# Mutating a nanobody against chromophore lyase CpcS/CpeS

The target is chromophore lyase CpcS/CpeS from Cyanobacteriota.

Target sequence: MNITEFLQQTAGKWFSQRTAHPVESSQTQTGKSTLYVDFLASDDPKVKALSDRQGLNNVLGGTLVTWEATIDPSAQFYKGERLLVWVGDSDVQNPQRGKFFSSLEGSPPGSFSLDEDEILTLRIESQGQVSEDRIWFASPNFRLRTSFTQVSGETVFASLCTEIRLGNG

Starting nanobody, numbered sequentially rather than by an antibody scheme: EVQLVESGGGLVQPGGSLRLSCAASGGVYLFSIMGWFRQAPGKEREFVAAIERLYGDIAYADSVKGRFTISADNSKNTAYLQMNSLKPEDTAVYYCAKRLGLGPFDWGQGTLVTVSS

Backbone model:
């Protein structure tokens, strides 16, 4: 599966559950959310708005996520959104790698790579901090994600997320 | 251990604008949620807006969506809240808040915003 097919497969309605571990804490953090994921073509107005503003070439498309979340122990309810635009490397044949850009002004760009095991790695590095997500489908309707954040080379936060496709997608 | 310093509050007429800023000292930047809550006299603290810089996640309360814009500075651990088309019902103490992942919020001391003719 190429990167575009992978990103298209992420589309749908998902129930997401996260278990997170701040390394300096003895307590786990848990949360759950409902995600609505759309894959947008490169000519979609939202994608073009960001790609034109930043002068991006070789745009593969975008991913728009809107979510509703409840977060234990806080019980705070959030509704939010995210737009990422995916840009391929100039190497047009293989490999499945490139950059991604957030619609949030001032956010650092990230890198992506899809390996031969169909594991997507997303990496952002900014100001001595690094976050890395690894994402794969255990089946078409079951997605896994591992995450870590490092400060000056030391892991300070890690999480595991399981996501199950709901009946509409 | 995370300290949050708000600024930018003040008195403004209805329809006016203010820009709040919140600087955080130290802590995890990429996987943290930073934003604002507000509390009017005699009311409970309510959510206003939040940002997570990792993937550019943004959330707004319905009452401010379209009028308020949250943003962040890449070179600083700082978030901004641009408040436009202010109404008397926006009068409150605005608290900067930050948390790592799903943990409890750290709170700033608050900045007063008064919208009155």

None of these binders has been made or tested; their structures and binding effects are all predictions.

## Step 1: Leu100Val

Leu100, in the binder's CDR3 loop, rests against target Phe157. Is the Leu100Val variant predicted to be a stronger or weaker binder than the parent sequence, meaning the best design so far?

Neither: the two are about on par, and the mutation is not kept. The shorter valine leaves target Phe157 and only grazes target Gln29. The backbones of binder Arg53 and Tyr55 also lose their hydrogen bonds to the target, apparently at little cost.

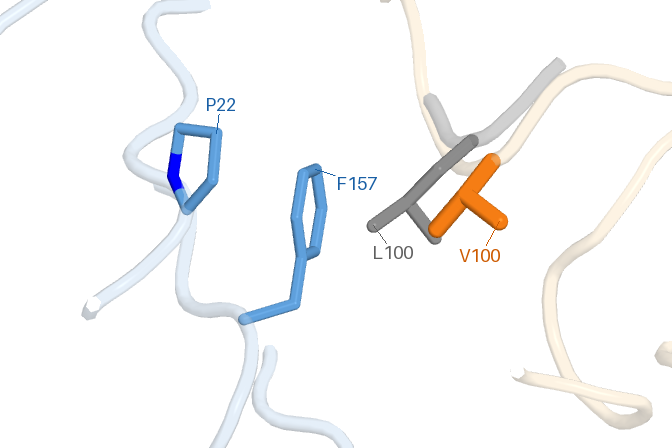
Leu100Val near target Pro22 and Phe157, with the old side chain gray, the new one orange and target residues blue. Here and below, any dashes link polar atoms that lie close in one sampled model; the text follows the consensus of the predictions, so the two can differ.

## Step 2: Gly56Pro

Binder Gly56, in CDR2, lightly touches target Glu81, Arg82, Ser102, Leu104 and Ser107. If you tried Gly56Pro, what outcome for binding would you anticipate?

A steep decline is predicted, so the parent sequence stays. The variant cannot be placed reliably on the target. Proline restricts the backbone far more than glycine does, which may keep the loop from taking the shape it needs.

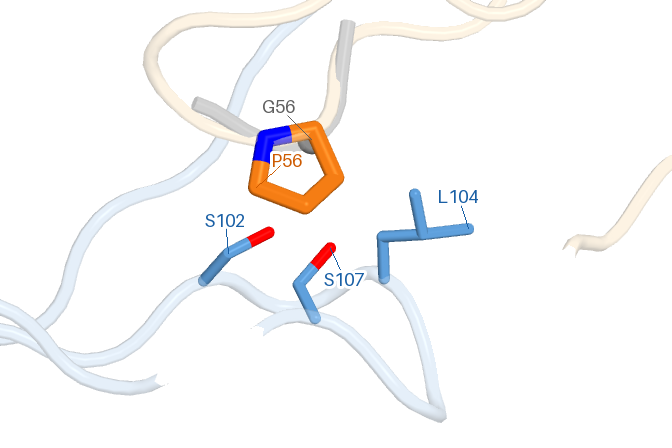
Gly56Pro laid onto the parent's pose, beside target Ser102, Leu104 and Ser107.

## Step 3: Tyr29Asn

In the binder's CDR1, Tyr29 makes a backbone hydrogen bond to target Gln129. Can you tell how binding shifts, if at all, with Tyr29Asn?

Predicted binding shifts sharply downward, and tyrosine stays. Asn29 hardly meets target Gln129, the binder moves, and its CDR2 loses contacts with target Ser102, Ser107 and Leu122. The large tyrosine side chain may help hold CDR1 in a shape that seats the rest of the binder.

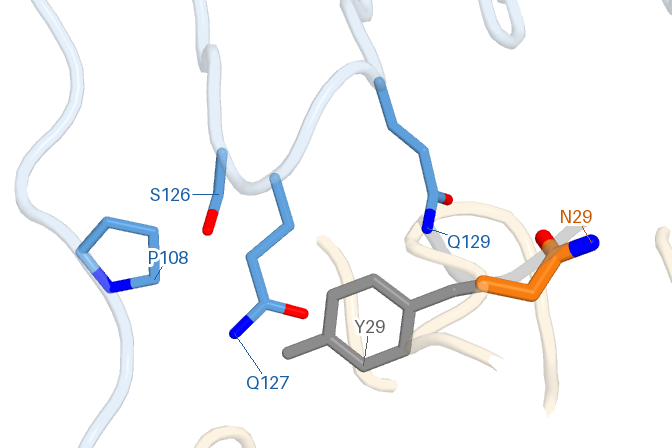
Tyr29Asn with target Pro108, Ser126, Gln127 and Gln129.

## Step 4: Tyr55Ile

Binder Tyr55, in CDR2, nestles among target Arg82, Leu84, Phe100, Leu122, Ile124 and Asp133. It hydrogen-bonds to that aspartate and, through its backbone, to target Ser102. Assuming the Tyr55Ile variant were built, would it beat the parent sequence at binding?

Probably not; it is predicted to fall far short and is dropped. No dependable pose emerges. Isoleucine is hydrophobic but short and branched, so it probably lacks both the reach and the polar tip needed to engage target Asp133.

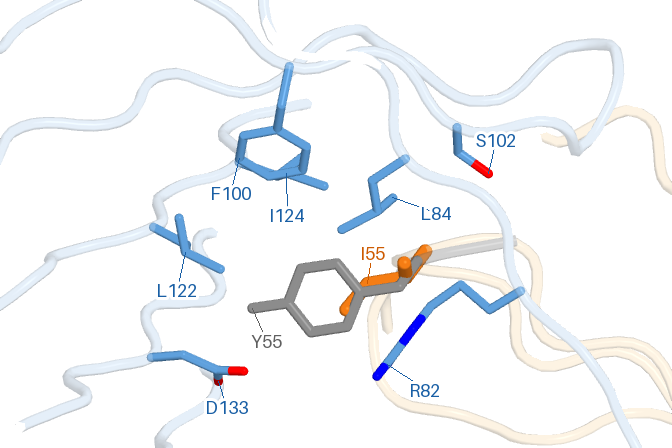
Tyr55Ile among target Arg82, Leu84, Phe100, Leu122 and Asp133.

## Step 5: Leu102Asp

The binder's CDR3 residue Leu102 lies against target Arg18, Gln29 and Thr30, with a backbone hydrogen bond to the glutamine. Does Leu102Asp give better affinity than the parent sequence has?

No, predicted affinity is poorer, and leucine is retained. Asp102 keeps only the contact with target Thr30 and forms no salt bridge with target Arg18. This patch seems to reward nonpolar packing, even though its residues are polar.

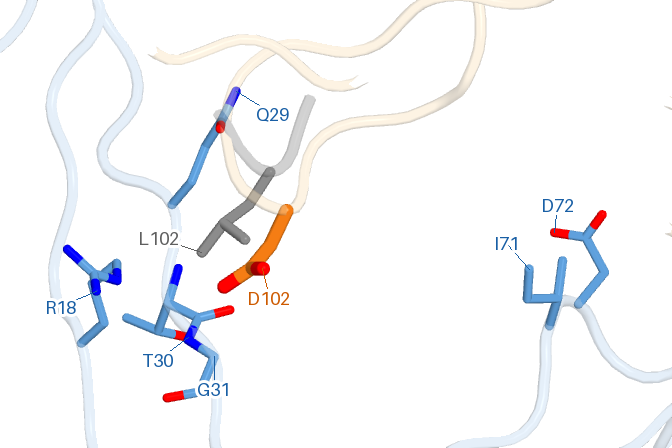
Leu102Asp beside target Arg18, Gln29 and Thr30.

## Step 6: Gly56Leu

Binder Gly56 sits close to target Ser102, Leu104 and Ser107 with little direct contact. Is the Gly56Leu variant expected to bind more strongly or more weakly than the parent sequence?

Much more weakly, so glycine stays. Leucine presses against target Ser102 and Ser107, but the backbone hydrogen bonds they received from binder Tyr55 and Arg53 disappear, and that tyrosine leaves target Phe100. The added bulk probably wedges CDR2 out of position.

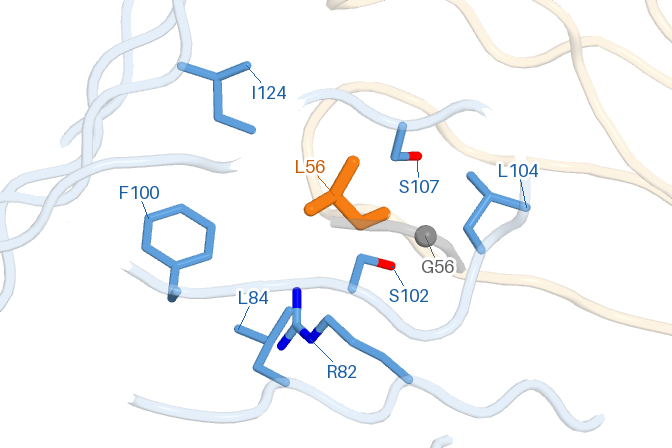
Gly56Leu with target Phe100, Ser102, Leu104 and Ser107.

## Step 7: Gly56Arg

The same binder glycine also skims target Glu81 and Arg82. What would you anticipate for binding if you tried Gly56Arg, which adds a flexible, charged side chain?

A large predicted decline, and the parent sequence is unchanged. Arg56 contacts target Ser102 and Leu104, while the same backbone hydrogen bonds are lost as with leucine. Since proline, leucine and arginine all fare badly, this position likely depends on glycine's small size or backbone freedom.

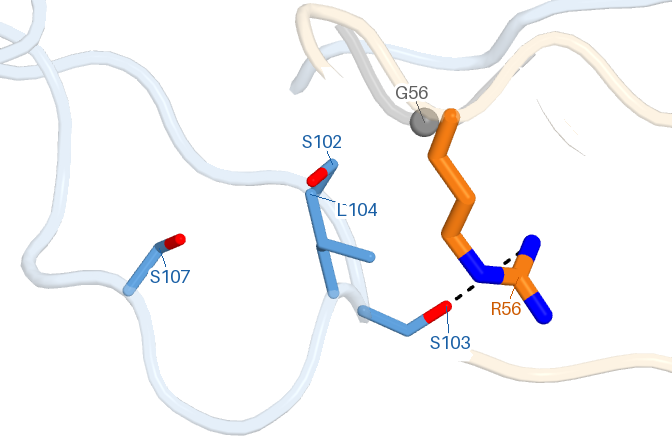
Gly56Arg beside target Ser102, Ser103, Leu104 and Ser107.

## Step 8: Tyr29Phe

Tyr29Phe removes only the hydroxyl from binder Tyr29, whose backbone bonds to target Gln129. How does binding shift, if at all?

It shifts downward in the prediction, and the mutation is set aside. Phe29 only brushes target Gln129, and a new hydrogen bond from binder Asp57 to target Trp67 does not rescue the design. The drop is milder than with asparagine, suggesting that ring and hydroxyl both matter, although the contacts do not explain the hydroxyl's role.

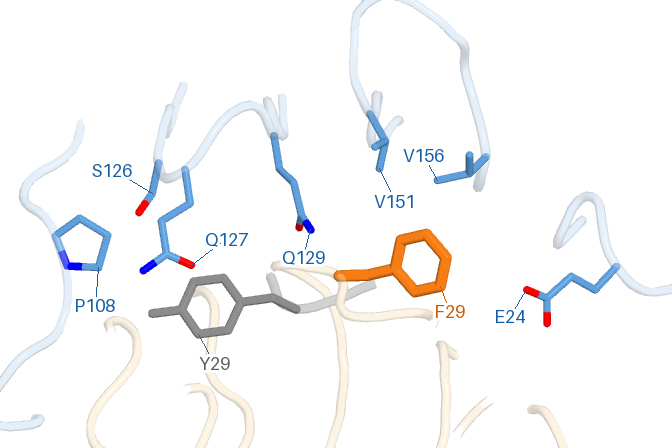
Tyr29Phe with target Glu24, Gln129, Val151 and Val156.

## Step 9: Tyr55Arg

Binder Tyr55 occupies a largely hydrophobic pocket and hydrogen-bonds to target Asp133. If the Tyr55Arg variant were built, would it outdo the parent sequence at binding?

Probably not; they are predicted to be about even, and tyrosine stays. Arg55 forms a salt bridge with target Asp133 and a hydrogen bond to target Ser147. These gains may be offset by lost hydrophobic packing and by the nearby positive charges of target Arg18 and Arg82.

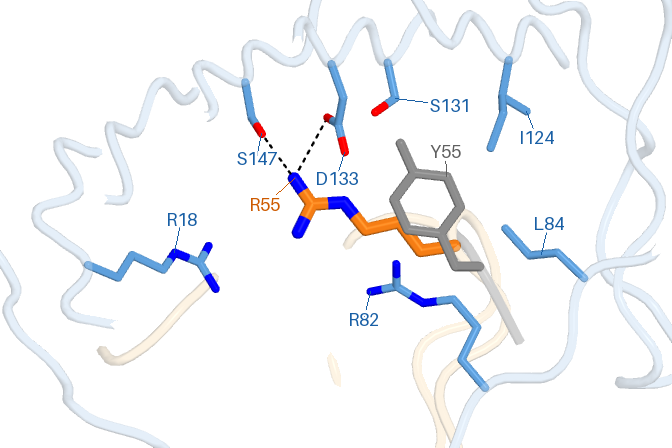
Tyr55Arg among target Arg18, Arg82, Asp133 and Ser147.

## Step 10: Tyr55Lys

Tyr55Lys puts a slimmer cation in place of the binder tyrosine that reaches past target Leu84 and Leu122 to Asp133. Does it give better affinity than the parent sequence has?

No, computed affinity is about equal, so it is not adopted. Like arginine, lysine lies along target Arg82, pairs with target Asp133 and hydrogen-bonds to target Ser147. Set beside isoleucine, these results suggest that the position needs a long side chain able to donate a hydrogen bond to the aspartate.

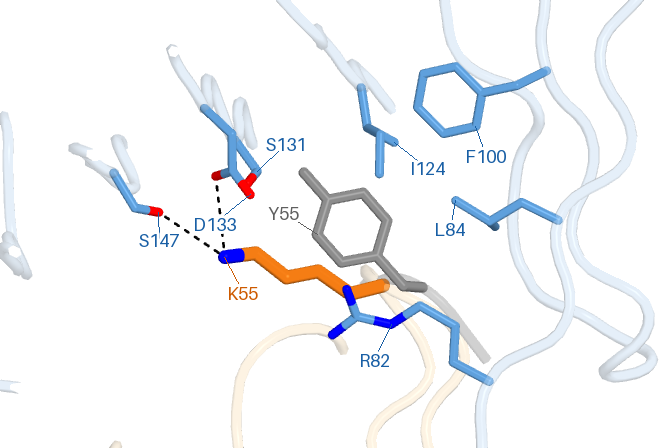
Tyr55Lys among target Arg82, Leu84, Asp133 and Ser147.

## Step 11: Leu54Tyr

Binder Leu54, in CDR2, leans on target Ile124 and Ser131. Is the Leu54Tyr variant a stronger or weaker binder than the parent sequence?

Far weaker, by prediction, and it is discarded. There is no trustworthy pose from which to read contacts. One possibility is that tyrosine's hydroxyl ends up where it has neither room nor a suitable partner.

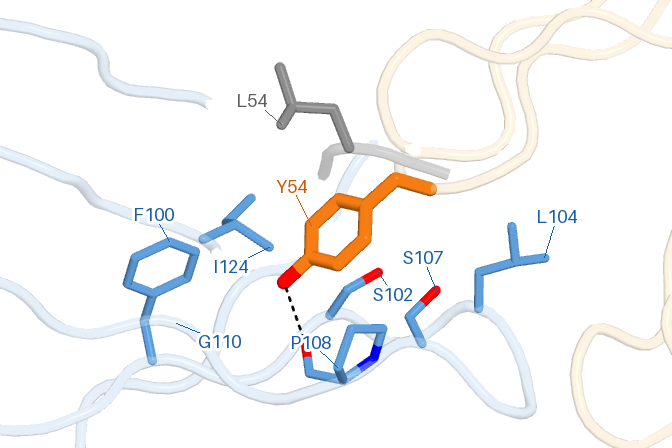
Leu54Tyr with target Phe100, Ser107, Pro108 and Ile124.

## Step 12: Leu54Trp

Leu54Trp brings the largest side chain to the binder position that touches target Ile124 and Ser131. If you tried it, what would you expect for binding?

A decline is predicted, less severe than with tyrosine, and the parent sequence stands. Trp54 keeps target Ile124 but trades target Ser131 for Pro108. The double ring may be too bulky to point the way leucine does.

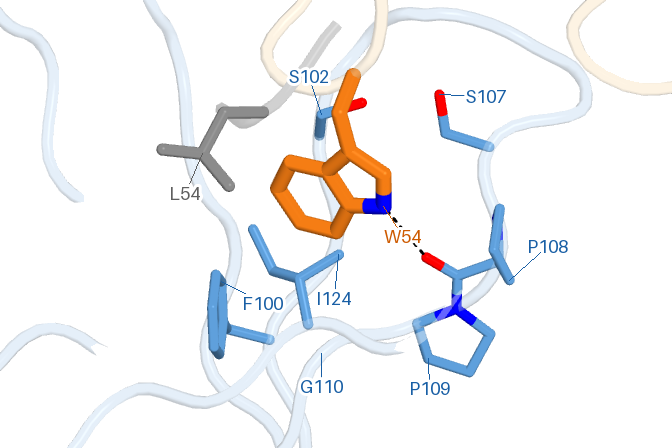
Leu54Trp beside target Phe100, Pro108 and Ile124.

## Step 13: Arg53Trp

Binder Arg53, in CDR2, engages target Ser107 through a backbone hydrogen bond. Can you say how binding shifts, if at all, with Arg53Trp?

Predicted binding shifts upward, and this variant becomes the parent sequence. Trp53 itself scarcely touches target Ser107, while binder Tyr29 gains a hydrogen bond to target Glu24. The local contacts do not explain the gain, which may come indirectly from how the loops settle.

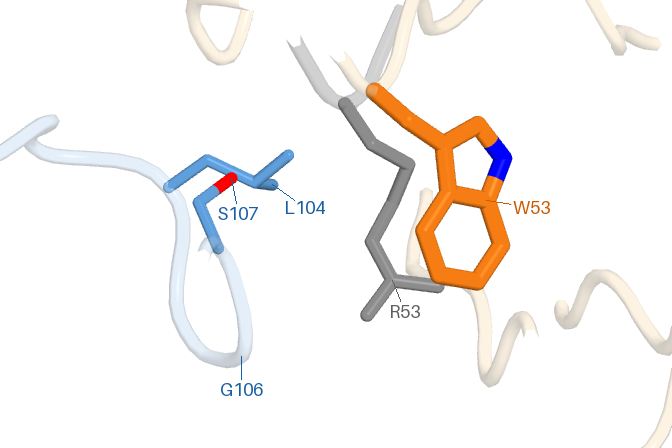
Arg53Trp near target Leu104, Gly106 and Ser107.

## Step 14: Leu54Phe

With Trp53 now in the binder, its neighbor Leu54 still rests on target Ile124 and Ser131. Assuming the Leu54Phe variant were built, would it beat the parent sequence at binding?

Most likely, yes: predicted binding improves, and the mutation joins Arg53Trp in the parent sequence. Phe54 keeps leucine's contacts and extends to target Phe100, Leu122 and Asp133. Binder Leu30 and Phe31 settle onto target Ser131, though binder Tyr55 leaves target Phe100 and the recent bond to target Glu24 is lost.

A plain aromatic ring appears to fill this pocket without tyrosine's hydroxyl or tryptophan's bulk. Those two were tried before Arg53Trp, however, so the comparison is imperfect.

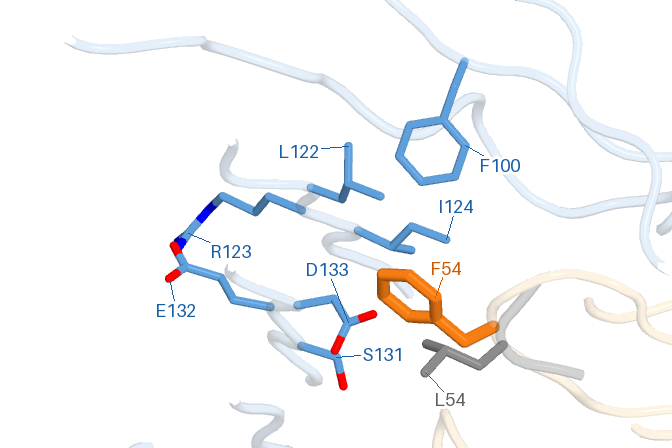
Leu54Phe among target Phe100, Leu122, Ile124, Ser131 and Asp133.

## Step 15: Tyr55Ile

Binder Tyr55 now contacts target Arg82, Leu84 and Leu122 and still hydrogen-bonds to target Asp133. With phenylalanine next door, does Tyr55Ile give better affinity than the parent sequence has?

No, predicted affinity is far poorer, so tyrosine remains. As in step 4, the variant finds no reliable pose. Extra packing from binder Phe54 apparently cannot replace a long, polar-tipped side chain at position 55.

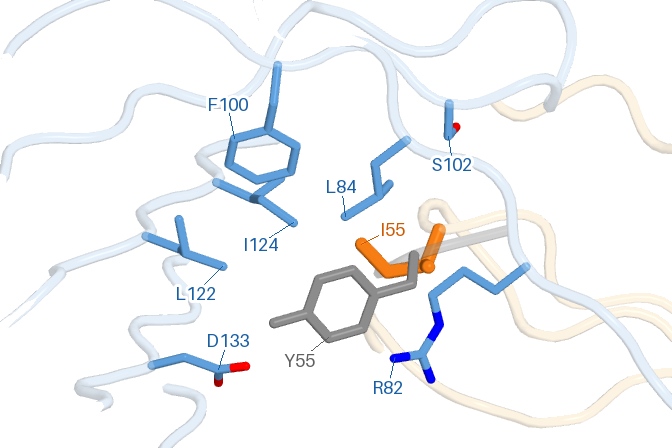
Tyr55Ile with target Arg82, Leu84, Leu122 and Asp133.

## Step 16: Phe105Trp

Binder Phe105, in CDR3, sits against target Ile71. Is the Phe105Trp variant predicted to be a stronger or weaker binder than the parent sequence?

Weaker, and phenylalanine is kept. Tryptophan touches the same isoleucine and finds no new partner, while binder Phe31 loses contact with target Phe148. The larger ring may disturb the fit elsewhere without adding anything locally.

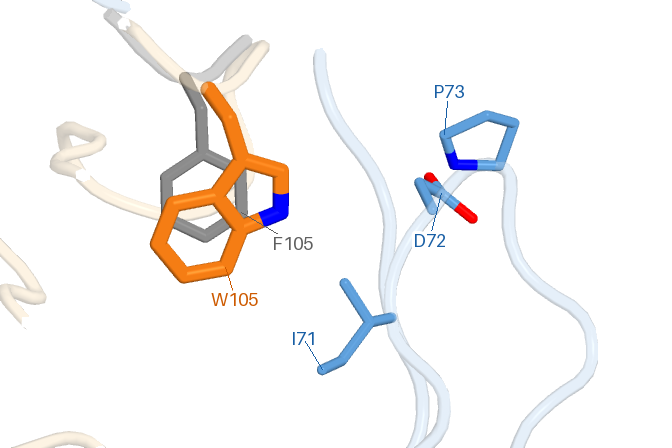
Phe105Trp beside target Ile71, Asp72 and Pro73.

## Step 17: Gly101Glu

Binder Gly101, in CDR3, makes only glancing contact with target Phe157. If you tried Gly101Glu, what outcome for binding would you anticipate?

Essentially no change is predicted, and the mutation is not carried forward. Glu101 lies against target Phe157 and forms a salt bridge with target Arg18, while binder Phe31 leaves target Phe148. The cost of stripping water from the charges may cancel what the salt bridge offers.

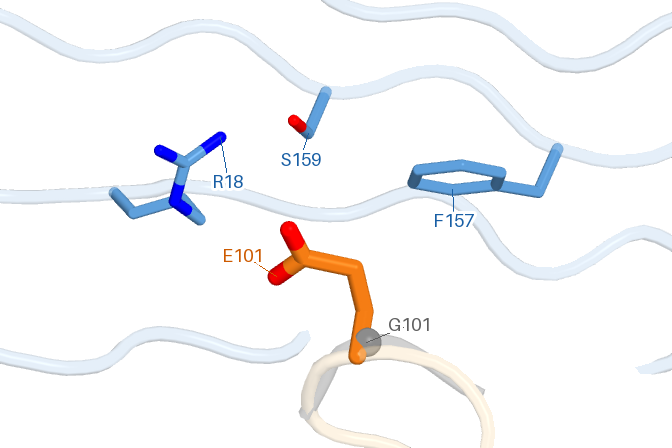
Gly101Glu with target Arg18, Phe157 and Ser159.

## What this target wants from a binder

The best design overall carries Arg53Trp and Leu54Phe and is predicted to bind better than the starting nanobody, with a confidently modelled interface.

Final sequence: EVQLVESGGGLVQPGGSLRLSCAASGGVYLFSIMGWFRQAPGKEREFVAAIEWFYGDIAYADSVKGRFTISADNSKNTAYLQMNSLKPEDTAVYYCAKRLGLGPFDWGQGTLVTVSS

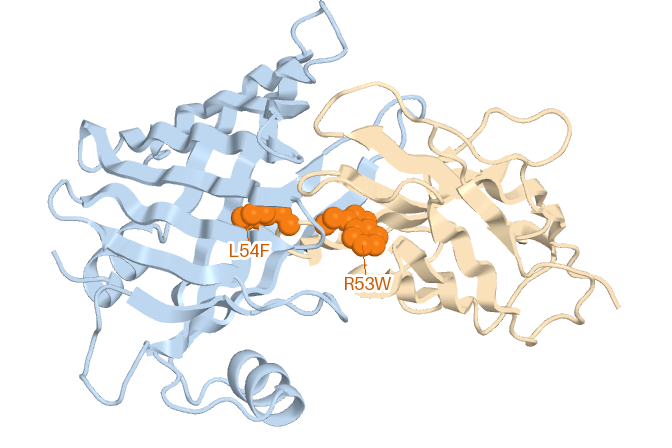
The final complex, with the target pale blue, the binder pale orange and the Arg53Trp and Leu54Phe side chains as orange spheres.

The predictions favor a binder anchored by CDR2. At binder position 54 they prefer phenylalanine, which fits against target Phe100, Leu122 and Ile124. Position 55 calls for a long hydrogen-bond donor that reaches target Asp133, with tyrosine, arginine and lysine about equal where they were compared. Position 56 does best as glycine, and tryptophan outperforms arginine at 53 for reasons that remain unclear.

In the binder's other loops, the predictions favor tyrosine at 29, leucine at 102 against target Arg18, and phenylalanine at 105 against target Ile71. Positions 100 and 101 tolerate valine and glutamate, respectively, without gaining from them. The final model also has binder Leu30 and Phe31 packed around target Ser131, and a salt bridge from binder Asp57 to target Arg82, though no step tests these binder positions.

The predictions argue against replacing binder Gly56, putting isoleucine at 55, using tyrosine or tryptophan at 54, trimming Tyr29, placing aspartate at 102 or enlarging Phe105. They favor filling the target's hydrophobic pocket with a ring of matching size while preserving the polar link to its Asp133.